Antibody Fv substitutions against a Microbacterium DUF2017 family protein

The target is a DUF2017 family protein from Microbacterium: MELAEGEADYLTELLEQYRELVVSAPHHDPAVARLSPDAYPDDAEASAEFRRLTSDEVSERRFADLDVVLDLLRSRPSTASPGTPVTLRLDPVGQSAWLRALAGLRLVLATRIGIDDENPEAPGDPRYDVYEWLGYRQEMLLRSLEA

The starting antibody Fv, with its heavy chain (HC) and light chain (LC) each numbered sequentially: VH: EVQLVQSGAEVKKPGASVKVSCKASGYSFYLYPWYWVRQAPGQGLEWIGEIFVIFAILNFNEKFKSRATLTVDTSTSTAYLELSSLRSEDTAVYYCARRGKDSYWGQGTLVTVSS VL: DIQMTQSPSSLSASVGDRVTITCKASQNIRGFLAWFQQKPGKAPKGLIYSSSSLQSGVPSRFSGSGSGTDFTLTISSLQPEDFATYYCQQRRNSPKTFGQGTKVEIK

Predicted starting complex, target first:
């Protein structure tokens, strides 16, 4: 996984703030609700019950994923020249942690800017540029795993 | 050169309120978390709280939570700290700062609380 | 609240000396630590973030290390402009507390 140094720095900041949101986990926050998609798409009551039964395990996985991702970002060389790519080498645990972390981060941002199936874009919102950039990074990671 | 410009020094009486501004020039300041720190004369740094508009995150040091308000005006790229029910121990230099790989700090605002 | 304890509180050193400042957290903060430099009458300046990453424009003689509870700022060869007070800050949990500071003075 290759990132420009400035991209790695900004992604570190976003993931740290996402982690703080997940740690506080206010259950009335719509972004927190979106992080736990319906297990039974045609049955909201069953899906809510599934989330209730699994919430501690899902939260622990998110913390573990974010710790892995942030540790990898923190261990990168700090003396890279401007414009020099940062290369992160990911084992299978790191790959999964990164994919889930990026997906969760994108869902929080989508919720804050009002992106859903009815409103798939927000091109006038500067936060949408961040959302699209995260989507690009997620796509690049997926492609690197298929090669 | 200066990237963050804070409002000028203030003198207040106990029980009053103060509102310190921090204006960022020439970039999208709402894309990064902003935080406030104070420093009493001859003392160390004390973290007050932070605001991150993208995630609607607002965190306070519990010491200040009942008296402090953090806001952002994105149209003017300005962050505000308001501190109410001032006491003499609130006398300090108040700093705004932006998180990120570039170290951006305001020049500081001296608030003096005396009767 | 996570307490941050710096050592030493002050030190005297000569230009060219290797200076080491330590910071200890009361709880595991993994790598969520920053270092700052402050000169009298000036705003703090960021040096290190995420335990060991240099902030933009910071000379390579500054380095940070550590994880968990024990952290170190090292100045490999002290320069005249490095005489200042240094602070660590944990960023894992709110409140994002600072250490009490370490004053580095000319000998």
């Amino acid at each position: 996984m290759e990132l420009a140094e400035g991209e790695a720095d900004y992604l570190t900041e976003l993931l740290e703030q996402y982690r703080e949101l997940v740690v506080s986990a206010p259950h009335h926050d719509p972004a927190v609700a979106r992080l736990s998609p319906d297990a039974y798409p045609d049955d909201a009551e069953a899906s809510a019950e599934f989330r209730r039964l699994t919430s501690d395990e899902v939260s622990e996985r998110r913390f573990a994923d974010l710790d892995v991702v942030l540790d990898l970002l923190r261990s990168r060389p700090s003396t890279a020249s401007p414009g020099t790519p940062v290369t992160l080498r990911l084992d299978p645990v790191g790959q999964s942690a990164w994919l889930r972390a990026l997906a969760g981060l994108r869902l929080v941002l989508a919720t804050r800017i009002g992106i859903d199936d009815e409103n798939p874009e927000a091109p006038g919102d500067p936060r949408y540029d961040v959302y699209e950039w995260l989507g690009y990074r997620q796509e690049m990671l997926l492609r690197s795993l298929e090669a | 050169e200066v990237q963050l410009v804070q409002s000028g020094a203030e003198v207040k009486k106990p029980g009053a309120s103060v509102k310190v501004s921090c204006k960022a020039s020439g970039y999208s300041f709402y894309l990064y978390p902003w935080y406030w720190v104070r420093q009493a004369p001859g003392q160390g740094l004390e973290w007050i709280g932070e605001i991150f508009v993208i995630f609607a995150i607002l965190n306070f040091n519990e010491k200040f939570k009942s008296r402090a308000t953090l806001t952002v005006d994105t149209s003017t790229s300005t962050a505000y700290l308001e501190l109410s029910s001032l006491r003499s121990e609130d006398t300090a230099v108040y700093y705004c700062a932006r998180r990120g790989k570039d170290s951006y700090w305001g020049q500081g605002t001296l608030v003096t609380v005396s009767s | 609240d996570i307490q941050m304890t710096q050592s030493p509180s002050s030190l005297s050193a000569s230009v060219g000396d290797r200076v080491t400042i330590t910071c200890k957290a009361s709880q595991n903060i993994r790598g969520f630590l920053a270092w700052f430099q402050q000169k009298p009458g000036k705003a703090p300046k960021g040096l290190i973030y995420s335990s060991s990453s240099l902030q933009s424009g910071v000379p390579s003689r500054f380095s940070g290390s550590g994880s968990g509870t024990d952290f170190t700022l090292t100045i490999s060869s002290l320069q005249p402009e490095d005489f200042a007070t240094y602070y660590c800050q944990q960023r894992r949990n709110s409140p994002k507390t600072f250490g009490q500071g370490t004053k580095v003075e000319i000998k």

All structures and binding outcomes here are predictions, with no experimental measurements behind them.

Q: What does HC A56→E, in CDR-H2, do to the starting design?

A: Predicted binding is improved. The small alanine only grazes target R112. Glutamate is long enough to lie against R112, and it also forms a salt bridge with target R127. An acidic side chain probably suits this spot because both target neighbors are positively charged. The mutant becomes the parent, the best design so far and the one on which further substitutions are made.

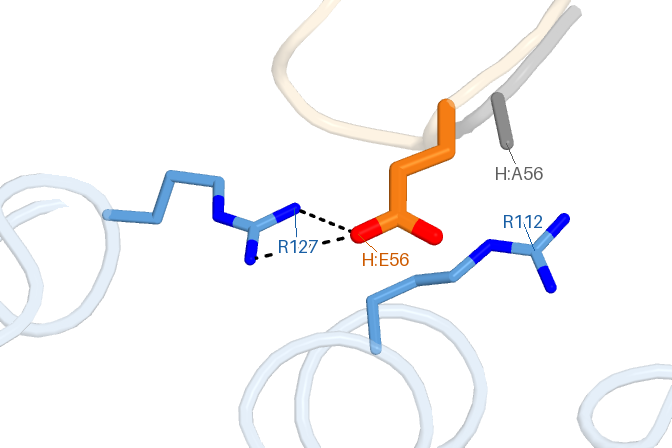
HC A56→E is shown with the old side chain in gray, the new one in orange, and target R112 and R127 in blue. In every panel, a dashed line is a polar contact in that particular model; the description keeps to bonds found in a majority of the models.

Q: How does the charge reversal LC K96→E, in CDR-L3, fare?

A: It is expected to hurt badly. The parent's lysine makes a salt bridge with target E20, whereas the glutamate finds no lasting contact with the target. A backbone hydrogen bond from LC S94 to E20 disappears as well. The likely cost is that an attraction has been exchanged for repulsion between acids. The parent keeps LC K96.

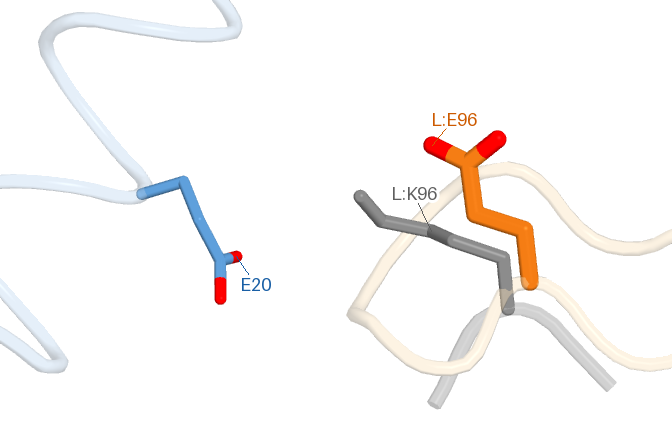
LC K96→E is shown beside target E20.

Q: What follows from LC R92→K, which exchanges one basic residue for another in CDR-L3?

A: The mutant is inferior by the score. Arginine forms a salt bridge with target D67 and rests against target R19 despite their like charges, while its backbone hydrogen-bonds to R19. Lysine gives these up and touches target V23 instead, and the antibody shifts on the target. HC L31 and Y32 lose contacts with target Y10, although new contacts appear elsewhere, including HC I57 against target R112. Arginine's broad, flat guanidinium group may help set the pose in a way that charge alone cannot. LC R92 stays.

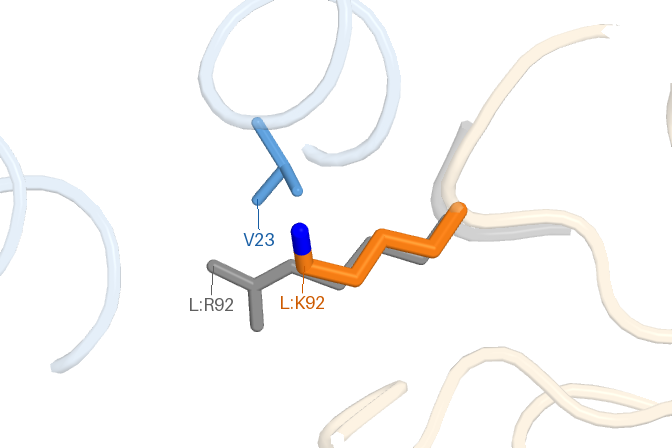
LC R92→K is shown near target V23, with the old binder laid onto the new pose.

Q: What happens with HC I54→L, which moves a side-chain branch in CDR-H2?

A: Predicted binding is essentially unchanged. Both isomers lie against target R127 and hydrogen-bond to it through their backbone, and leucine also reaches target L109. Elsewhere, HC Y30 gains a hydrogen bond to the backbone of target P126, while HC F55 loses touch with target Y18 and HC R99 loses its salt bridge to target E16. Such gains and losses seem to balance, and the parent keeps isoleucine.

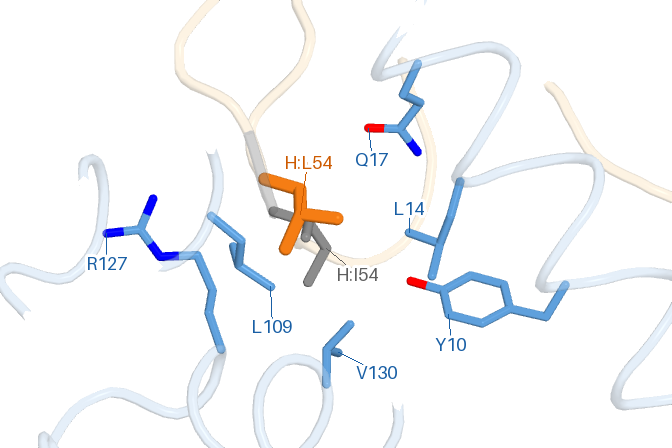
HC I54→L is shown among target Y10, L14, Q17, L109, R127 and V130.

Q: What is the combined effect of HC Y32→T in CDR-H1, HC N59→L in CDR-H2 and LC F32→M in CDR-L1?

A: Predicted binding is greatly reduced. In the parent, HC Y32 hydrogen-bonds to target D9 and leans on target Y10 and E13, HC N59 touches target E20, and LC F32 sits against target E16 and L70. The mutant cannot be placed reliably on the target, so its contacts are unknown. Removing aromatic rings from both chains may cost too much packing, but no single substitution can be blamed. None is carried forward.

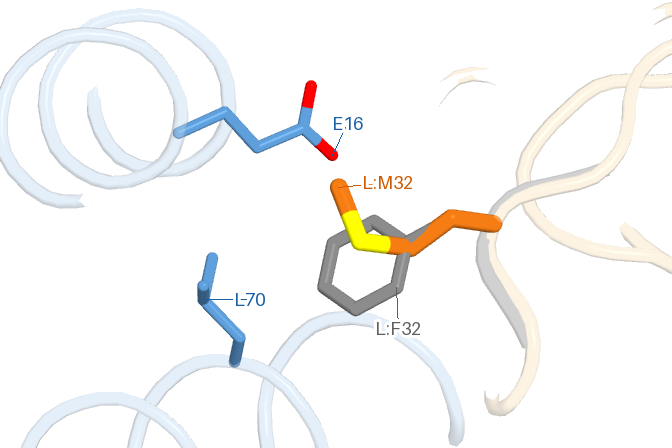
LC F32→M is shown with target E16 and L70, with the mutant laid onto the parent's pose.

Q: How does LC K96→R, in CDR-L3, compare with the parent?

A: It is far inferior by the score. Arginine preserves the salt bridge to target E20, but nearby LC S94 loses both its side-chain and backbone hydrogen bonding to that residue. Since glutamate and arginine both fare poorly here, charge cannot be the whole explanation. Lysine's slimmer tip may let it pair with E20 without disturbing the surrounding polar contacts. The parent retains it.

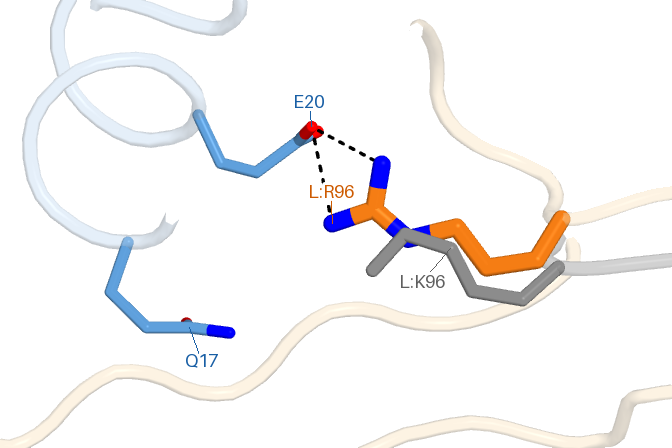
LC K96→R is shown with target Q17 and E20.

Q: What comes of LC G31→P, in CDR-L1?

A: This substitution is expected to hurt. Glycine hardly reaches target R74, while proline settles against it. LC S50 also gains a hydrogen bond to R74, and HC K101 a salt bridge to target D9. The residues flanking the proline lose out, however: LC R30 gives up its packing and salt bridge with target D67, and LC F32 leaves target E16. Proline's restricted backbone may keep the loop from positioning those neighbors well. Glycine stays.

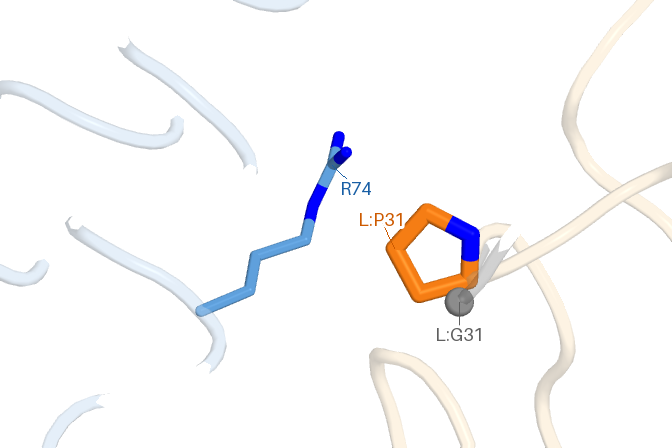
LC G31→P is shown next to target R74.

Q: What does HC R99→K do in CDR-H3?

A: The mutant is about level with the parent by the score. Arginine forms salt bridges with target E13 and E16. Lysine keeps the bridge to E16 and still lies against E13, so either basic residue seems adequate for this acidic stretch of helix. The backbone hydrogen bond from LC S94 to target E20 is lost here too, which suggests that its loss alone does not explain the LC K96 results. The parent keeps HC R99.

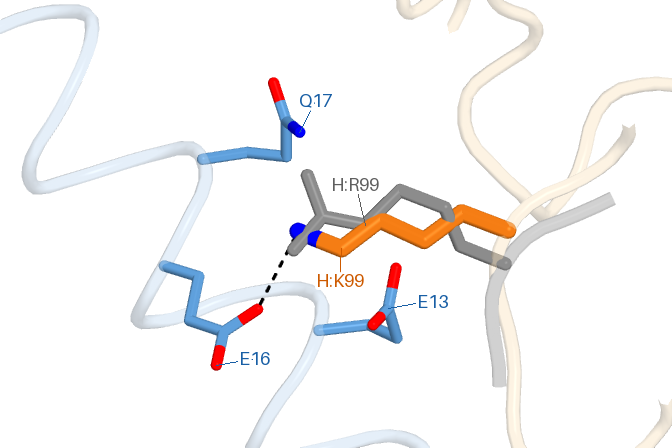
HC R99→K is shown with target E13, E16 and Q17.

Q: What is the effect of HC F55→Y, which adds a hydroxyl group in CDR-H2?

A: Predicted binding is sharply reduced. Phenylalanine occupies a largely hydrophobic pocket formed by the target's helical residues L14, Q17, Y18, L105, V108 and L109, and its backbone hydrogen-bonds to target R112. Tyrosine retains most of this, loses Y18, and adds a hydrogen bond to the backbone of L14. That bond probably fails to repay the cost of stripping water from the hydroxyl and fitting it among nonpolar side chains. The substitution is dropped.

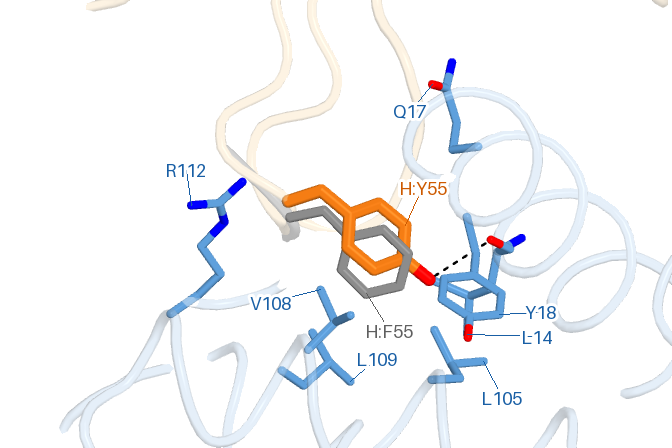
HC F55→Y is shown among target L14, Q17, Y18, L105, V108, L109 and R112.

Q: And what is the effect of HC F55→L at the same position?

A: It is expected to help. Leucine keeps the contacts with target L14, L105 and L109 and the backbone hydrogen bond to target R112, though it touches less of the pocket than the ring does. Alongside it, HC E56 gains a backbone hydrogen bond to R112, and HC N59 gains a hydrogen bond to target Q17. A smaller nonpolar side chain may fit more comfortably and let the rest of the loop settle. This mutant, carrying HC L55 and E56, is the new parent.

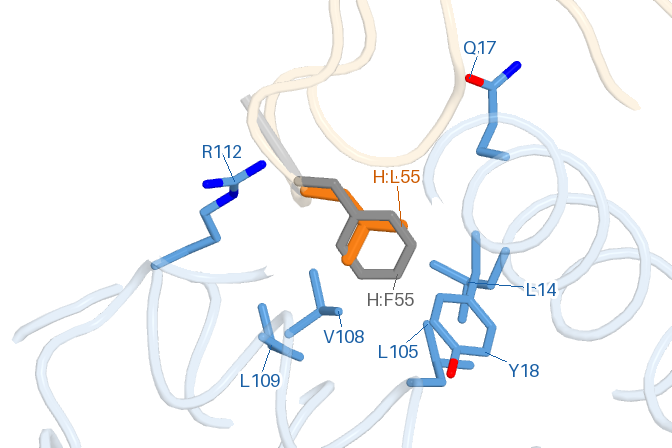
HC F55→L is shown among target L14, Q17, Y18, L105, V108, L109 and R112.

Q: How does this parent respond to HC F52→Y, in CDR-H2?

A: The mutant is much inferior by the score. Phenylalanine rests on target L14 and Q17, whereas tyrosine lies against Q17 and E20. The contacts around target Q17 are rearranged: HC E50 and N59 lose their hydrogen bonds to it and HC P33 no longer touches it, while HC L55 picks it up. Accommodating the hydroxyl may unsettle this region, though the contacts alone do not explain so large a drop. HC F52 is retained.

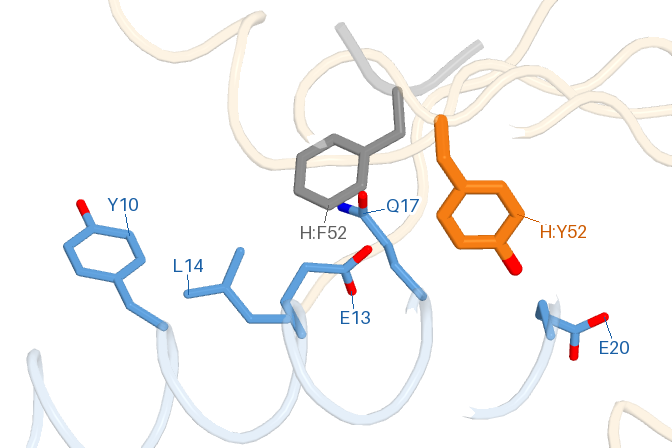
HC F52→Y is shown with target Y10, E13, L14, Q17 and E20.

Q: What happens with HC L55→P, in CDR-H2?

A: It is expected to hurt severely. Proline keeps the backbone hydrogen bond to target R112 and touches target Q17, but lacks leucine's contacts with target L14, L105 and L109. Neighboring HC I54 also loses its backbone hydrogen bond to target R127. Proline appears too short to fill the pocket, and its ring may distort the loop. Leucine stays in the parent.

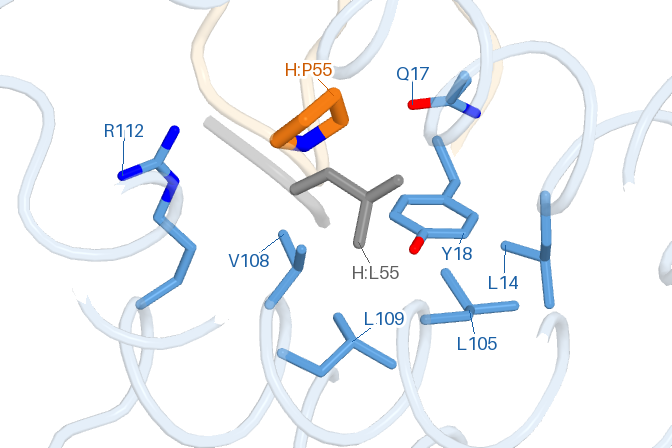
HC L55→P is shown among target L14, Q17, Y18, L105, V108, L109 and R112.

Q: What does the charge reversal HC E56→K do in the same loop?

A: Predicted binding is greatly reduced. Glutamate pairs with target R127, lies against target R112 and hydrogen-bonds to R112 through its backbone. No trustworthy pose emerges with lysine, so its contacts cannot be described. Repulsion from the arginines is a reasonable inference, and it fits the pattern at this position, where glutamate is favored over both alanine and lysine. HC E56 stays.

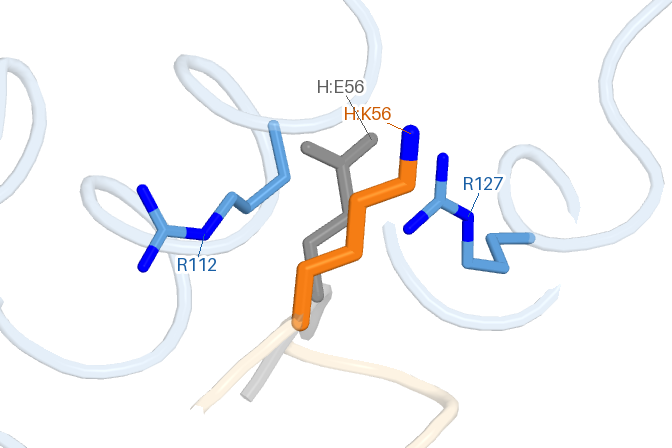
HC E56→K is shown with target R112 and R127.

Q: How do HC L31→A in CDR-H1, and HC E50→P and HC L55→F in CDR-H2, fare together?

A: By the score, the combination is far inferior. In the parent, HC L31 touches target Y10 and makes a backbone hydrogen bond to it. HC E50 hydrogen-bonds to target Q17, though it sits near the like charge of target E20, and HC L55 occupies the hydrophobic pocket. The mutant's placement is too uncertain to read contacts from. Restoring phenylalanine undoes an earlier gain, but its share cannot be separated from those of the alanine and proline. The parent stands.

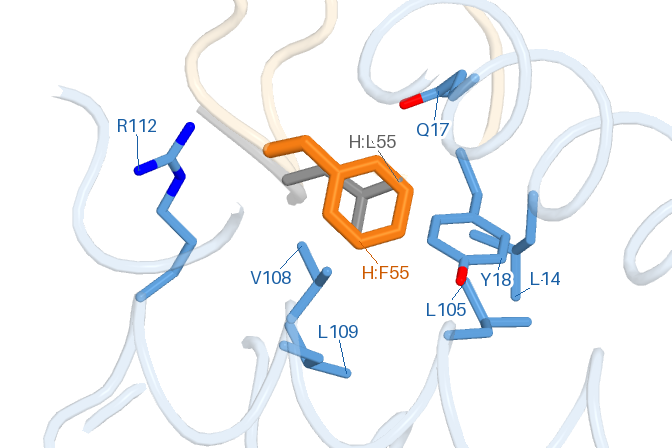
HC L55→F is shown among target L14, Q17, Y18, L105, V108, L109 and R112.

Q: How do HC I54→L and HC I57→F in CDR-H2, and LC S53→K in CDR-L2, fare together?

A: Predicted binding is improved. HC L54 keeps isoleucine's contacts with target R127 and adds target L109. At HC 57, isoleucine touches target Q17 and L21, while the phenylalanine ring lies across E20 and L21. LC S53 has no persistent contact, but the longer lysine reaches target R74 and R76, lying against them and hydrogen-bonding to their backbone despite the nearby positive charge of R76. Elsewhere, HC F52 trades target L14 for E20, and target Q17 gains a hydrogen bond from the HC L31 backbone while losing those from HC E50 and N59.

The broader ring and the new light-chain contacts are both plausible contributors, since HC I54→L alone makes little difference in an earlier parent. None of the three is tested separately in this parent, so the credit belongs to the set. All are carried into the new parent.

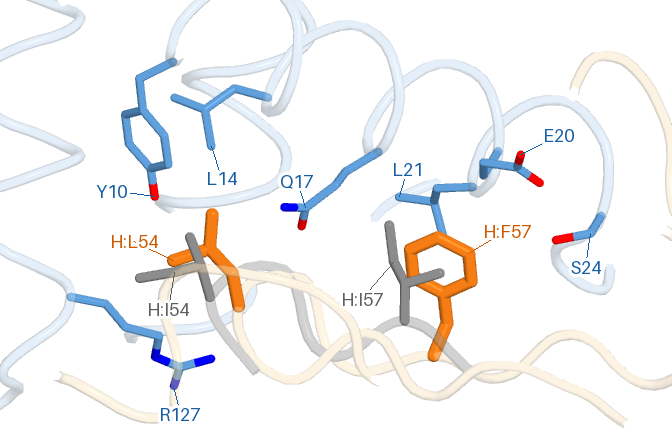
HC I54→L and HC I57→F are shown with target Y10, L14, Q17, E20, L21, S24 and R127.

Q: What comes of HC F52→W, which enlarges an aromatic ring in CDR-H2?

A: It is expected to hurt. Phenylalanine now sits against target Q17 and E20. Tryptophan keeps Q17, leaves E20 and reaches target E13 and L14. HC L54 also gains contact with target V130, and HC R99 a salt bridge with target E16. These gains do not explain the decline. Since tyrosine also fares poorly, the site may have little room for anything larger than phenylalanine, which stays.

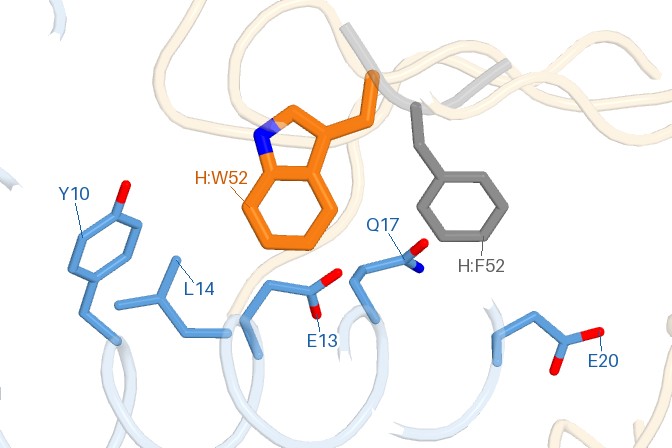
HC F52→W is shown with target Y10, E13, L14, Q17 and E20.

Q: What is the effect of HC Y32→F, which removes a hydroxyl group in CDR-H1?

A: Predicted binding is about unchanged. Either ring lies against target Y10 and E13, and the tyrosine makes no hydrogen bond to the target in this parent. The ring therefore seems to supply the useful contact, with the hydroxyl dispensable. The parent keeps tyrosine.

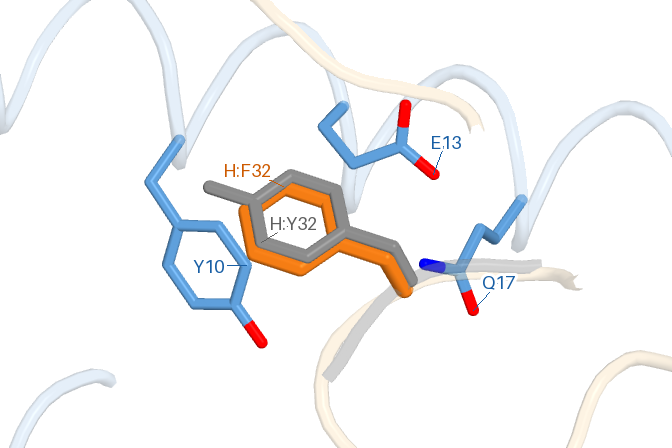
HC Y32→F is shown with target Y10, E13 and Q17.

The best design overall carries HC I54→L, F55→L, A56→E and I57→F, together with LC S53→K. It is far superior to the starting design by the score, and its interface is predicted with confidence.

Its sequence is: VH: EVQLVQSGAEVKKPGASVKVSCKASGYSFYLYPWYWVRQAPGQGLEWIGEIFVLLEFLNFNEKFKSRATLTVDTSTSTAYLELSSLRSEDTAVYYCARRGKDSYWGQGTLVTVSS VL: DIQMTQSPSSLSASVGDRVTITCKASQNIRGFLAWFQQKPGKAPKGLIYSSSKLQSGVPSRFSGSGSGTDFTLTISSLQPEDFATYYCQQRRNSPKTFGQGTKVEIK

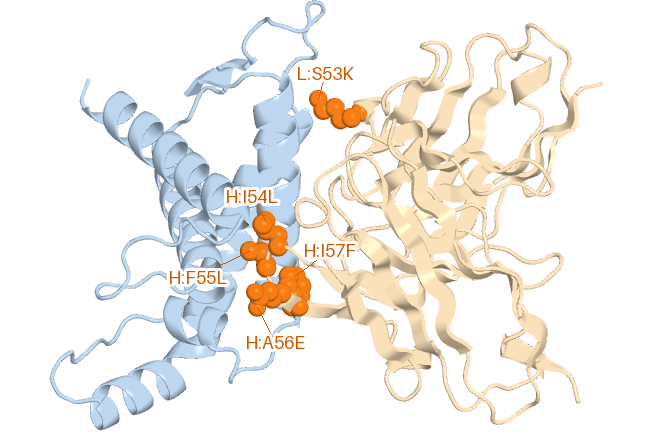
The whole final complex is shown with the target in pale blue, the binder in pale orange, and the side chains that differ from the start as orange spheres.

Against this target, the predictions favor a CDR-H2 that combines a hydrophobic fit with a matching charge. HC 55 does best with leucine in the pocket around target L105 and L109, and HC 56 with glutamate beside target R112 and R127. HC 52 favors phenylalanine against target Q17, while HC 54 accepts leucine or isoleucine. HC F57 against target L21 and LC K53 against target R74 and R76 are supported only as part of a combination.

The target's acidic residues are best met by basic ones: lysine at LC 96 for E20, arginine at LC 92 for D67, and either at HC 99 near E13. The predictions also favor keeping glycine at LC 31, next to the salt bridges of LC R30, and accept tyrosine or phenylalanine at HC 32. They disfavor tyrosine at HC 52 or 55, tryptophan at HC 52, proline at HC 55 or LC 31, and reversed charges at HC 56 or LC 96. At LC 92 and 96, even an exchange between lysine and arginine is expected to hurt.